Interviewer: The target is the chemotaxis methylesterase CheB, or one domain of it, from the Bacteroidota/Chlorobiota group: MEKLNILVVDDSQSFREIITEFLKEQNEVGEVLTAKSGNEAIELLKKFLPNVILMDIVMPGLNGFETSEIIRKEHPLIPIIVLSGNEITDADEMVKKLNLNGYISKLNIMRELMPMIFKSIRKN

The starting design is a 76-residue minibinder: SDERDKRIAVRAFFAMMNAKLEGKSDEAIARLAEGRARPFLKFKDLFRDFLREEHPDVVPYFEEVVAIAERVKPND

The two are predicted to dock like this:
Amino acid sequence: MEKLNILVVDDSQSFREIITEFLKEQNEVGEVLTAKSGNEAIELLKKFLPNVILMDIVMPGLNGFETSEIIRKEHPLIPIIVLSGNEITDADEMVKKLNLNGYISKLNIMRELMPMIFKSIRKN
Amino acid sequence: SDERDKRIAVRAFFAMMNAKLEGKSDEAIARLAEGRARPFLKFKDLFRDFLREEHPDVVPYFEEVVAIAERVKPND
């Protein structure tokens, strides 16, 4: 299996540290880059093309759904998995509306994240 | 090795925190802490900051997990 390059978009420094350490331990994972905002993510995508994007919903400026919509126009094939802190009402509707690849609580990443990543990549 | 300790701590955090939120006993959580309590406690402020930011309602449960991990340490 080719190594997976992952972009994490989240404004929380503590979560970026936690998720990076979790992902780097997975044998299937290659590079992990982080972006602090939707705008930074859009700029990084000009020079770094990940196999999957992990997208925080609640961010100042562009939120995760707005950012995902913009990215989807430029990069229609890169899977986007939404990560949330507290459960967000209507997240399922927005994931469906924007044809995103999933939605996971940040507390469940150990059990749910890698399976969802693999599912998202197999569709390609 | 801070990187090795952080890696161990992140795994322990999710295992113990998920067990706590699922209603597992203090003894079951303590067993998850065995061999991992020092790295976990070394990075407890990282996890507390994450939870305060993303899941503030579960911070009291995290403090209970910290207390359990502290009890796994050897006696004086």

How does it sit?

Designer: Its first and third helices do most of the work. Binder V10, F14, L46, F47 and F50 gather around target I18, while binder E54 and H55 meet the target loops carrying N86 and K106. Binder K6, R11 and E22 form salt bridges with target E17, E25 and R111, respectively. All structures here, and all verdicts on binding, are computed rather than measured.

Interviewer: Each step changes the parent, the best design so far. In helix 1, R7 grazes target E21 and E25. Is R7H favourable?

Designer: It's predicted to be neutral. Histidine rests against target E25 and hydrogen-bonds to it, apparently adding little. The parent stays.

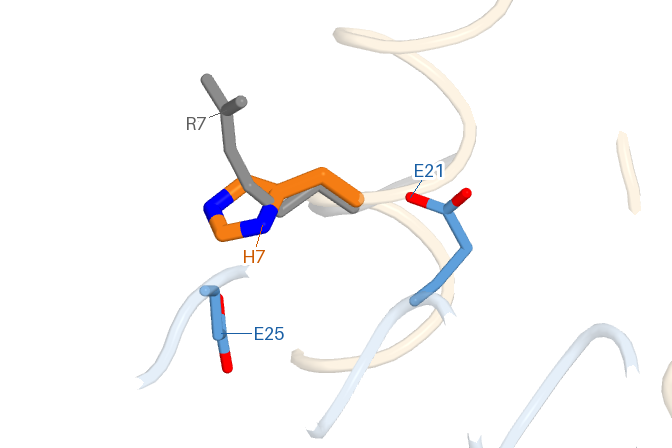
R7H near target E21 and E25, with the old side chain gray, the new one orange and target residues blue. These views use one predicted model apiece and draw its polar contacts as dashes; only those that persist from model to model count as bonds in the text.

Interviewer: E22, also in helix 1, pairs with target R111. What happens with E22M?

Designer: Predicted binding weakens. Uncharged methionine finds no lasting contact, so the lost salt bridge probably matters. We keep E22.

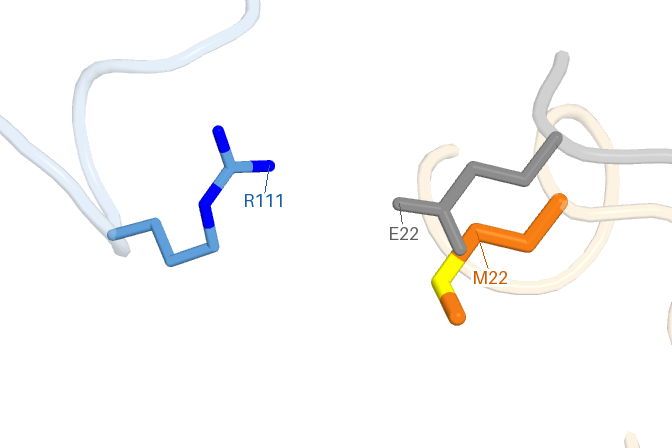
E22M beside target R111.

Interviewer: H55, in the loop after helix 3, touches target G85 and L107 and hydrogen-bonds to N86 and the G85 backbone. Any penalty from H55F?

Designer: None; the prediction is a bonus. Phenylalanine gives up those hydrogen bonds but lies against target G85, N86, K106 and L107. Broad nonpolar contact seems worth more here. This becomes the parent.

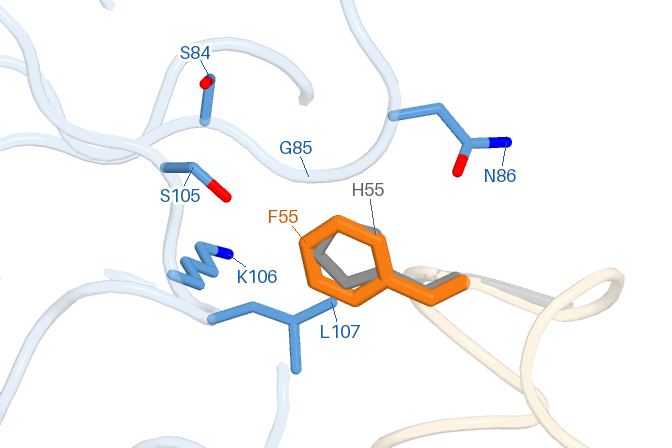
H55F among target G85, N86, K106 and L107.

Interviewer: In this parent, R7 leans on target E21. Does R7I bind more tightly or more loosely?

Designer: Neither; modelled affinity roughly matches the parent's, so R7 stays. Isoleucine touches target E25 instead, and the positive charge appears dispensable.

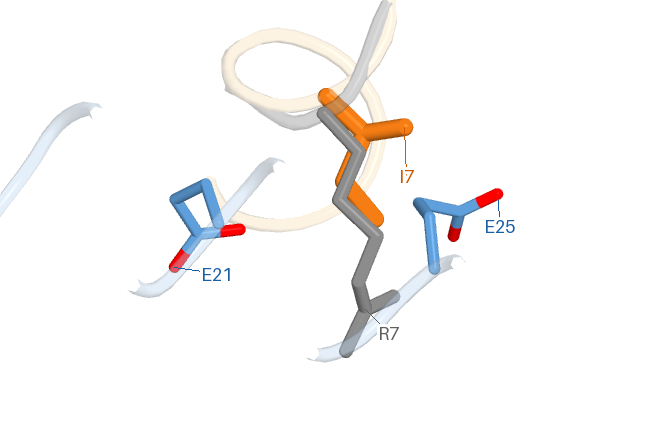
R7I near target E21 and E25.

Interviewer: F50, in helix 3, contacts target F15, I18 and K106, and its backbone hydrogen-bonds to S14. Should we expect improvement from F50I?

Designer: No, expect a steep decline. Isoleucine touches target S14, F15 and I18, but loses K106 and the hydrogen bond. Binder L46 loses target E17, E53 loses its bond to target S14, and E3 comes near the like-charged target E21. A shorter, branched side chain probably cannot fill the ring's space. We keep F50.

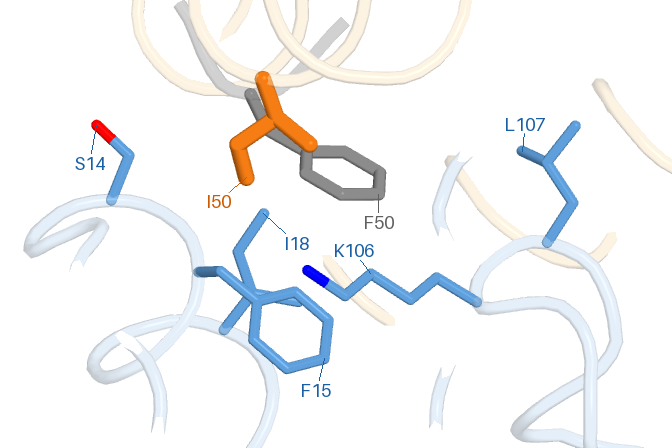
F50I with target S14, F15, I18 and K106.

Interviewer: A15 in helix 1 brushes target M110, F47 in helix 3 touches target I18, and F55 covers the two target loops. Is A15R+F47W+F55N a gain or a liability?

Designer: A predicted liability, so it's dropped. R15 reaches target M110 and W47 retains I18, but N55 only skims the loops. Losing that ring is a plausible cause, though no change is isolated.

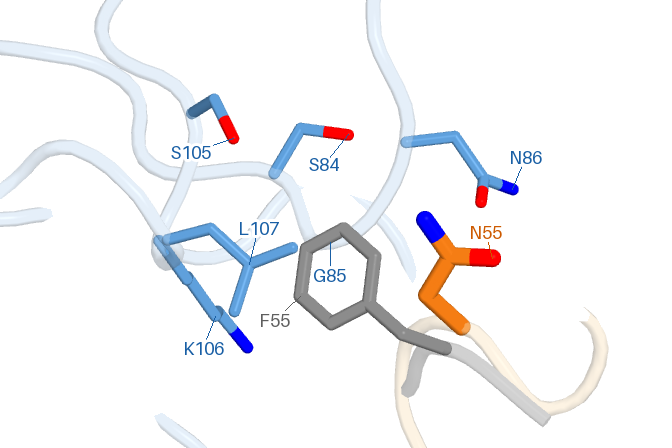
F55N among target G85, N86, K106 and L107.

Interviewer: F14 in helix 1 meets target I18, L107, I109 and M110. In helix 3, L46 meets target S14, E17 and I18, while E54 has a salt bridge to target K106 and a backbone bond to N86. Is F14W+L46P+E54S favourable?

Designer: No, strongly unfavourable in the prediction, and discarded. W14 adds target F22 and a bond to the K106 backbone, but P46 hardly reaches the target and S54 loses the salt bridge. Binder K6 loses target E17, and F50 and E53 lose their bonds to target S14. Proline may distort the helix, but the blame can't be divided.

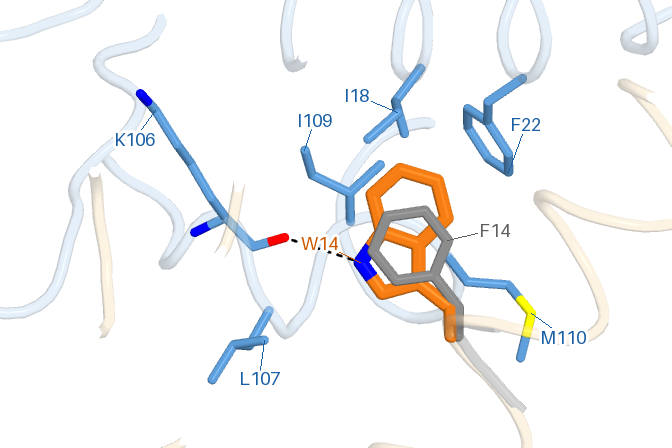
F14W with target I18, F22, K106, L107, I109 and M110.

Interviewer: E53, in helix 3, hydrogen-bonds to target S12 and S14. What does E53L do?

Designer: Predicted binding is roughly unchanged, so E53 stays. Leucine makes only glancing contact with those serines. Their hydrogen bonds may be worth little because water can replace them.

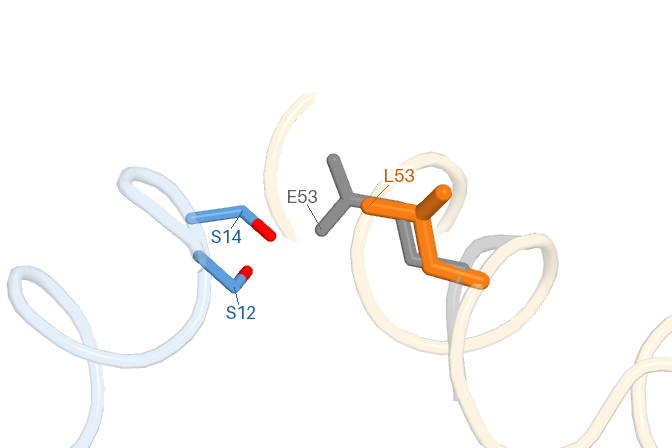
E53L beside target S12 and S14.

Interviewer: E3 in helix 1 grazes target E21, and F47 touches target I18. E54 holds target K106 and N86 but sits near the acidic D10 and D56. Any penalty from E3Q+F47P+E54D?

Designer: None predicted, and no bonus, so the parent stands. Q3 hydrogen-bonds to target E21, and D54 keeps the salt bridge and backbone bond while remaining near target D10. P47 almost lets go of target I18, and F50 gains target L107. Gains and losses may cancel.

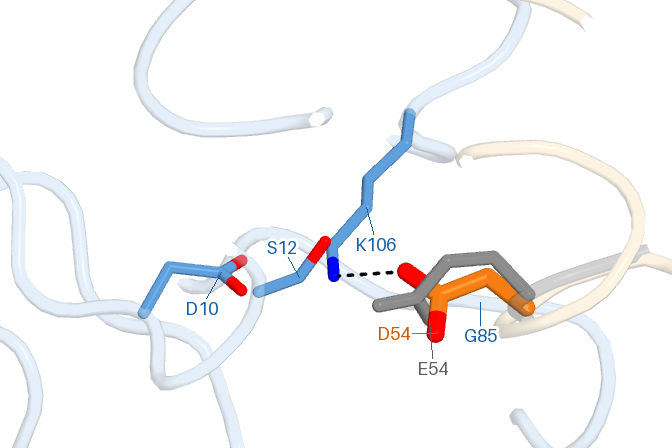
E54D with target D10, G85 and K106.

Interviewer: L46 spans target S14, E17 and I18. Tighter or looser with L46N?

Designer: Looser, by prediction. Asparagine retains only target S14, and binder K6 loses its bridge to target E17. Leucine's nonpolar bulk probably helps seat helix 3, so it stays.

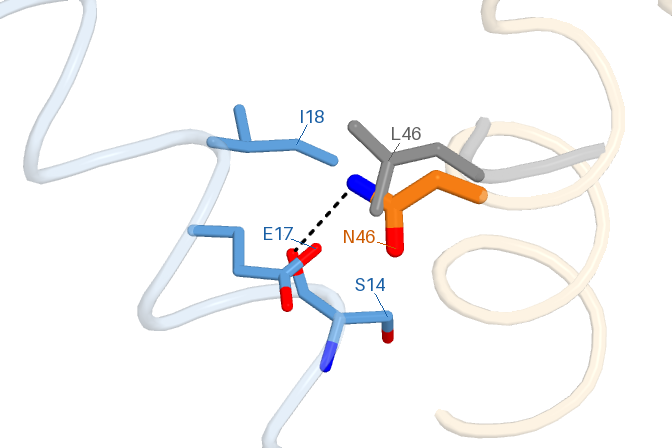
L46N with target S14, E17 and I18.

Interviewer: E3 still grazes target E21, and E54 still holds target K106 near those aspartates. N75, in the binder's tail, has no stable contact. Should E3H+E54D+N75D improve things?

Designer: Yes, improvement is expected, and all three carry forward into the new parent. H3 hydrogen-bonds to target E21. D54 keeps target K106 and N86, now without crowding D10 or D56, and D75 stays off the interface. Reduced repulsion may help, but E54D also appeared in a neutral combination, and no single change can take the credit.

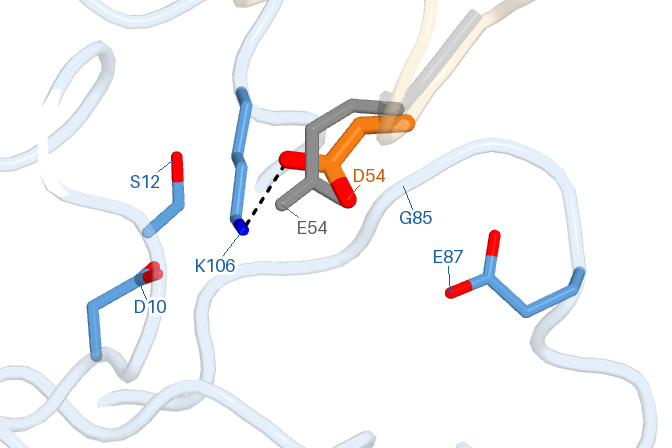
E54D with target D10, G85 and K106.

Interviewer: R7 and R11 in helix 1 now rest against target E25, with R11 forming a salt bridge. D57 in helix 4 brushes target N86. Does R7N+R11K+D57A help or hurt?

Designer: Neither, computationally, so it isn't adopted. N7 keeps touching target E25, K11 only skims E25 and M110, and A57 has no lasting contact. That salt bridge seems expendable, at least in this combination.

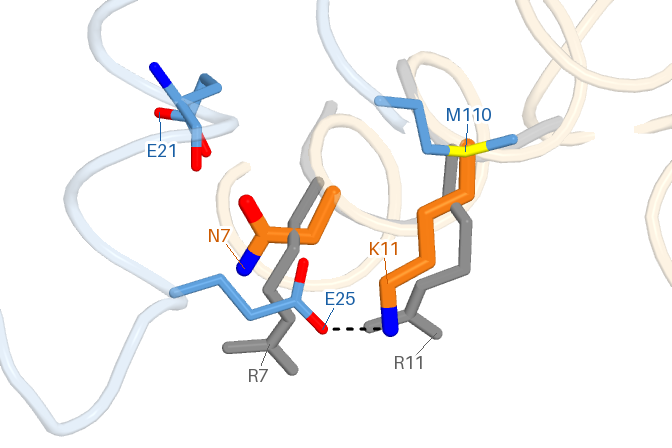
R7N+R11K near target E21, E25 and M110.

Interviewer: F55 lies against target G85, N86, K106 and L107. Is F55E favourable?

Designer: No, it's predicted to be unfavourable. Glutamate hydrogen-bonds to target N86, including its backbone, and binder V58 gains target L107, but position 55 loses K106. Again, polar bonds seem a poor substitute for the phenyl ring, which stays.

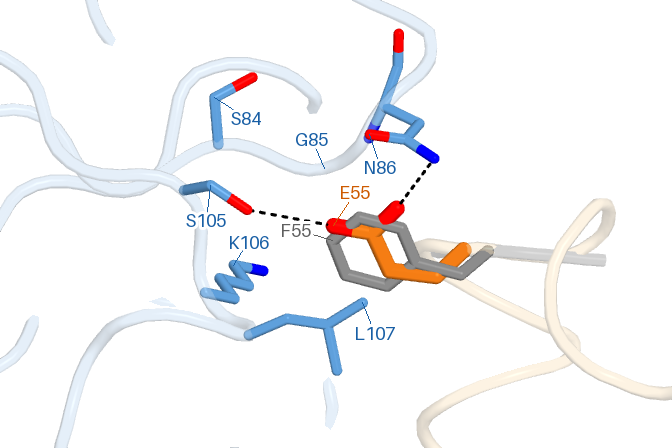
F55E among target G85, N86, K106 and L107.

Interviewer: E22 bridges to target R111, D49 in helix 3 grazes target S14, and F55 covers the loops. What happens with E22R+D49E+F55E?

Designer: Modelled binding gets weaker, so the parent remains. E49 meets target S14 and R11 gains target M110, but R22 has no stable partner. E55 loses target K106, and D54 loses its backbone bond to target N86. F55E is already costly alone, and placing arginine near target R111 may add to that.

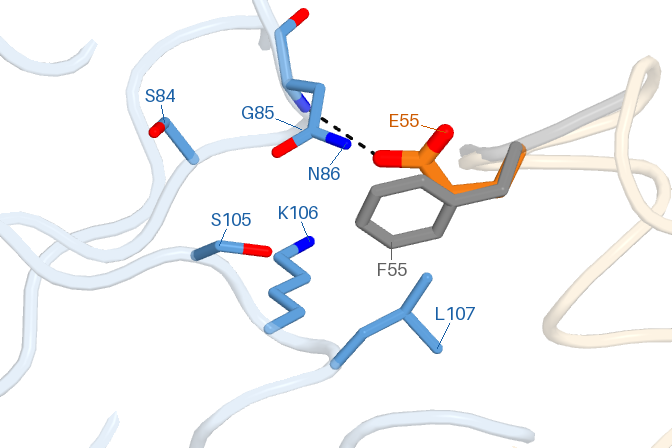
F55E with target G85, N86, K106 and L107.

Interviewer: A15 brushes target M110, D49 brushes target S14, and E53 bonds to target S12 and S14. Any penalty from A15F+D49S+E53D?

Designer: The prediction shows neither penalty nor bonus, and we keep the parent. Binder F15 and R11 both reach target M110, S49 still only grazes target S14, and D53 bonds to target S12 alone. These positions appear tolerant.

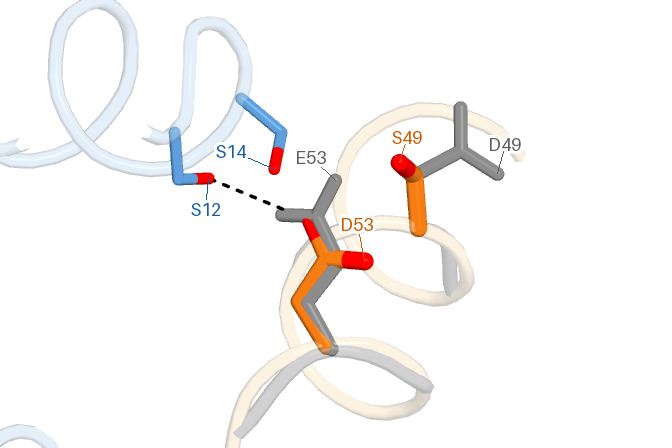
E53D+D49S beside target S12 and S14.

Interviewer: H3 bonds to target E21, E53 bonds to the target serines, and F55 covers the loops. Is H3K+E53N+F55K tighter or looser?

Designer: Predicted to be looser, and set aside. K3 and N53 lose their hydrogen bonds, and K55 retains just target G85 and L107. Binder F14 loses target L107, and D54 its backbone bond to target N86. Since position 53 tolerates other changes, I suspect the missing ring at 55, though H3K could contribute.

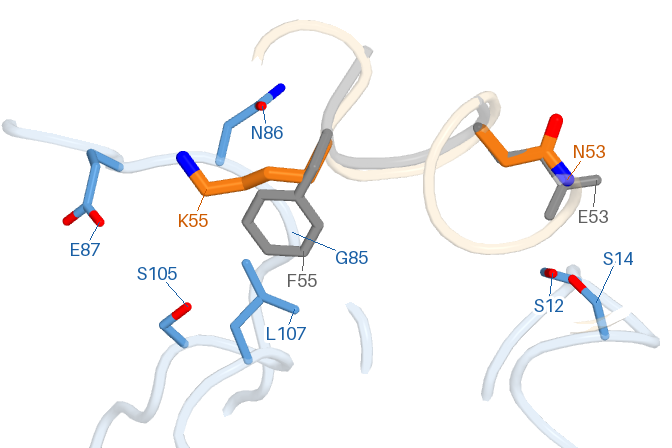
F55K+E53N with target S12, S14, G85, N86 and L107.

Interviewer: F14 contacts target I18, L107 and M110, and E22 pairs with target R111. F50 meets target F15, I18 and K106 and bonds to S14. Should we expect improvement from F14Y+E22D+F50L?

Designer: No, a decline is expected. Y14 adds target I109 and a bond to the K106 backbone, and D22 preserves the salt bridge. L50 keeps only target F15 and I18, and E53 loses its bond to target S14. This resembles F50I, making position 50 the likeliest cause, though it isn't isolated. The parent stays.

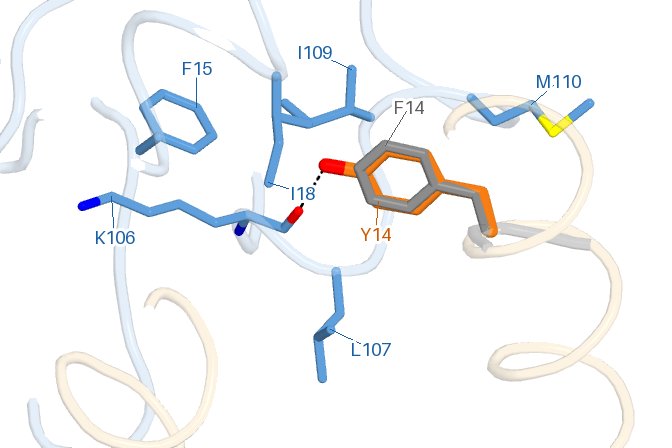
F14Y with target I18, K106, L107, I109 and M110.

Interviewer: Which design comes out best overall?

Designer: The one with E3H+E54D+H55F+N75D, predicted to bind better than the start, with a confidently modelled interface: SDHRDKRIAVRAFFAMMNAKLEGKSDEAIARLAEGRARPFLKFKDLFRDFLREDFPDVVPYFEEVVAIAERVKPDD

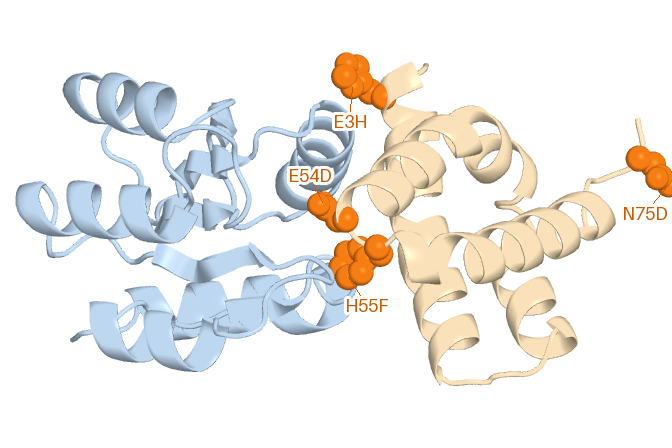
The whole final complex, with the target pale blue, the binder pale orange and side chains that differ from the start as orange spheres.

Interviewer: So what does this target want from a binder?

Designer: The predictions favor nonpolar cover for target I18 and the nearby loops. That means phenylalanine at binder positions 50 and 55 and leucine at 46. Binder F14 sits in the same patch, though its larger replacements appear only in combinations, so their own effect is unknown.

Around that core, they favor an acid at binder 22 facing target R111. The best design also has a short acid at 54 for target K106 and histidine at 3 for target E21, adopted together with D75. Binder positions 7 and 53 look flexible, as do 11, 15, 49 and 57, less certainly.

The predictions argue against aliphatic replacements at 50, polar or charged residues at 55, asparagine and probably proline at 46, and removing the negative charge at 22. An extra hydrogen bond seems a poor trade for a well-seated ring.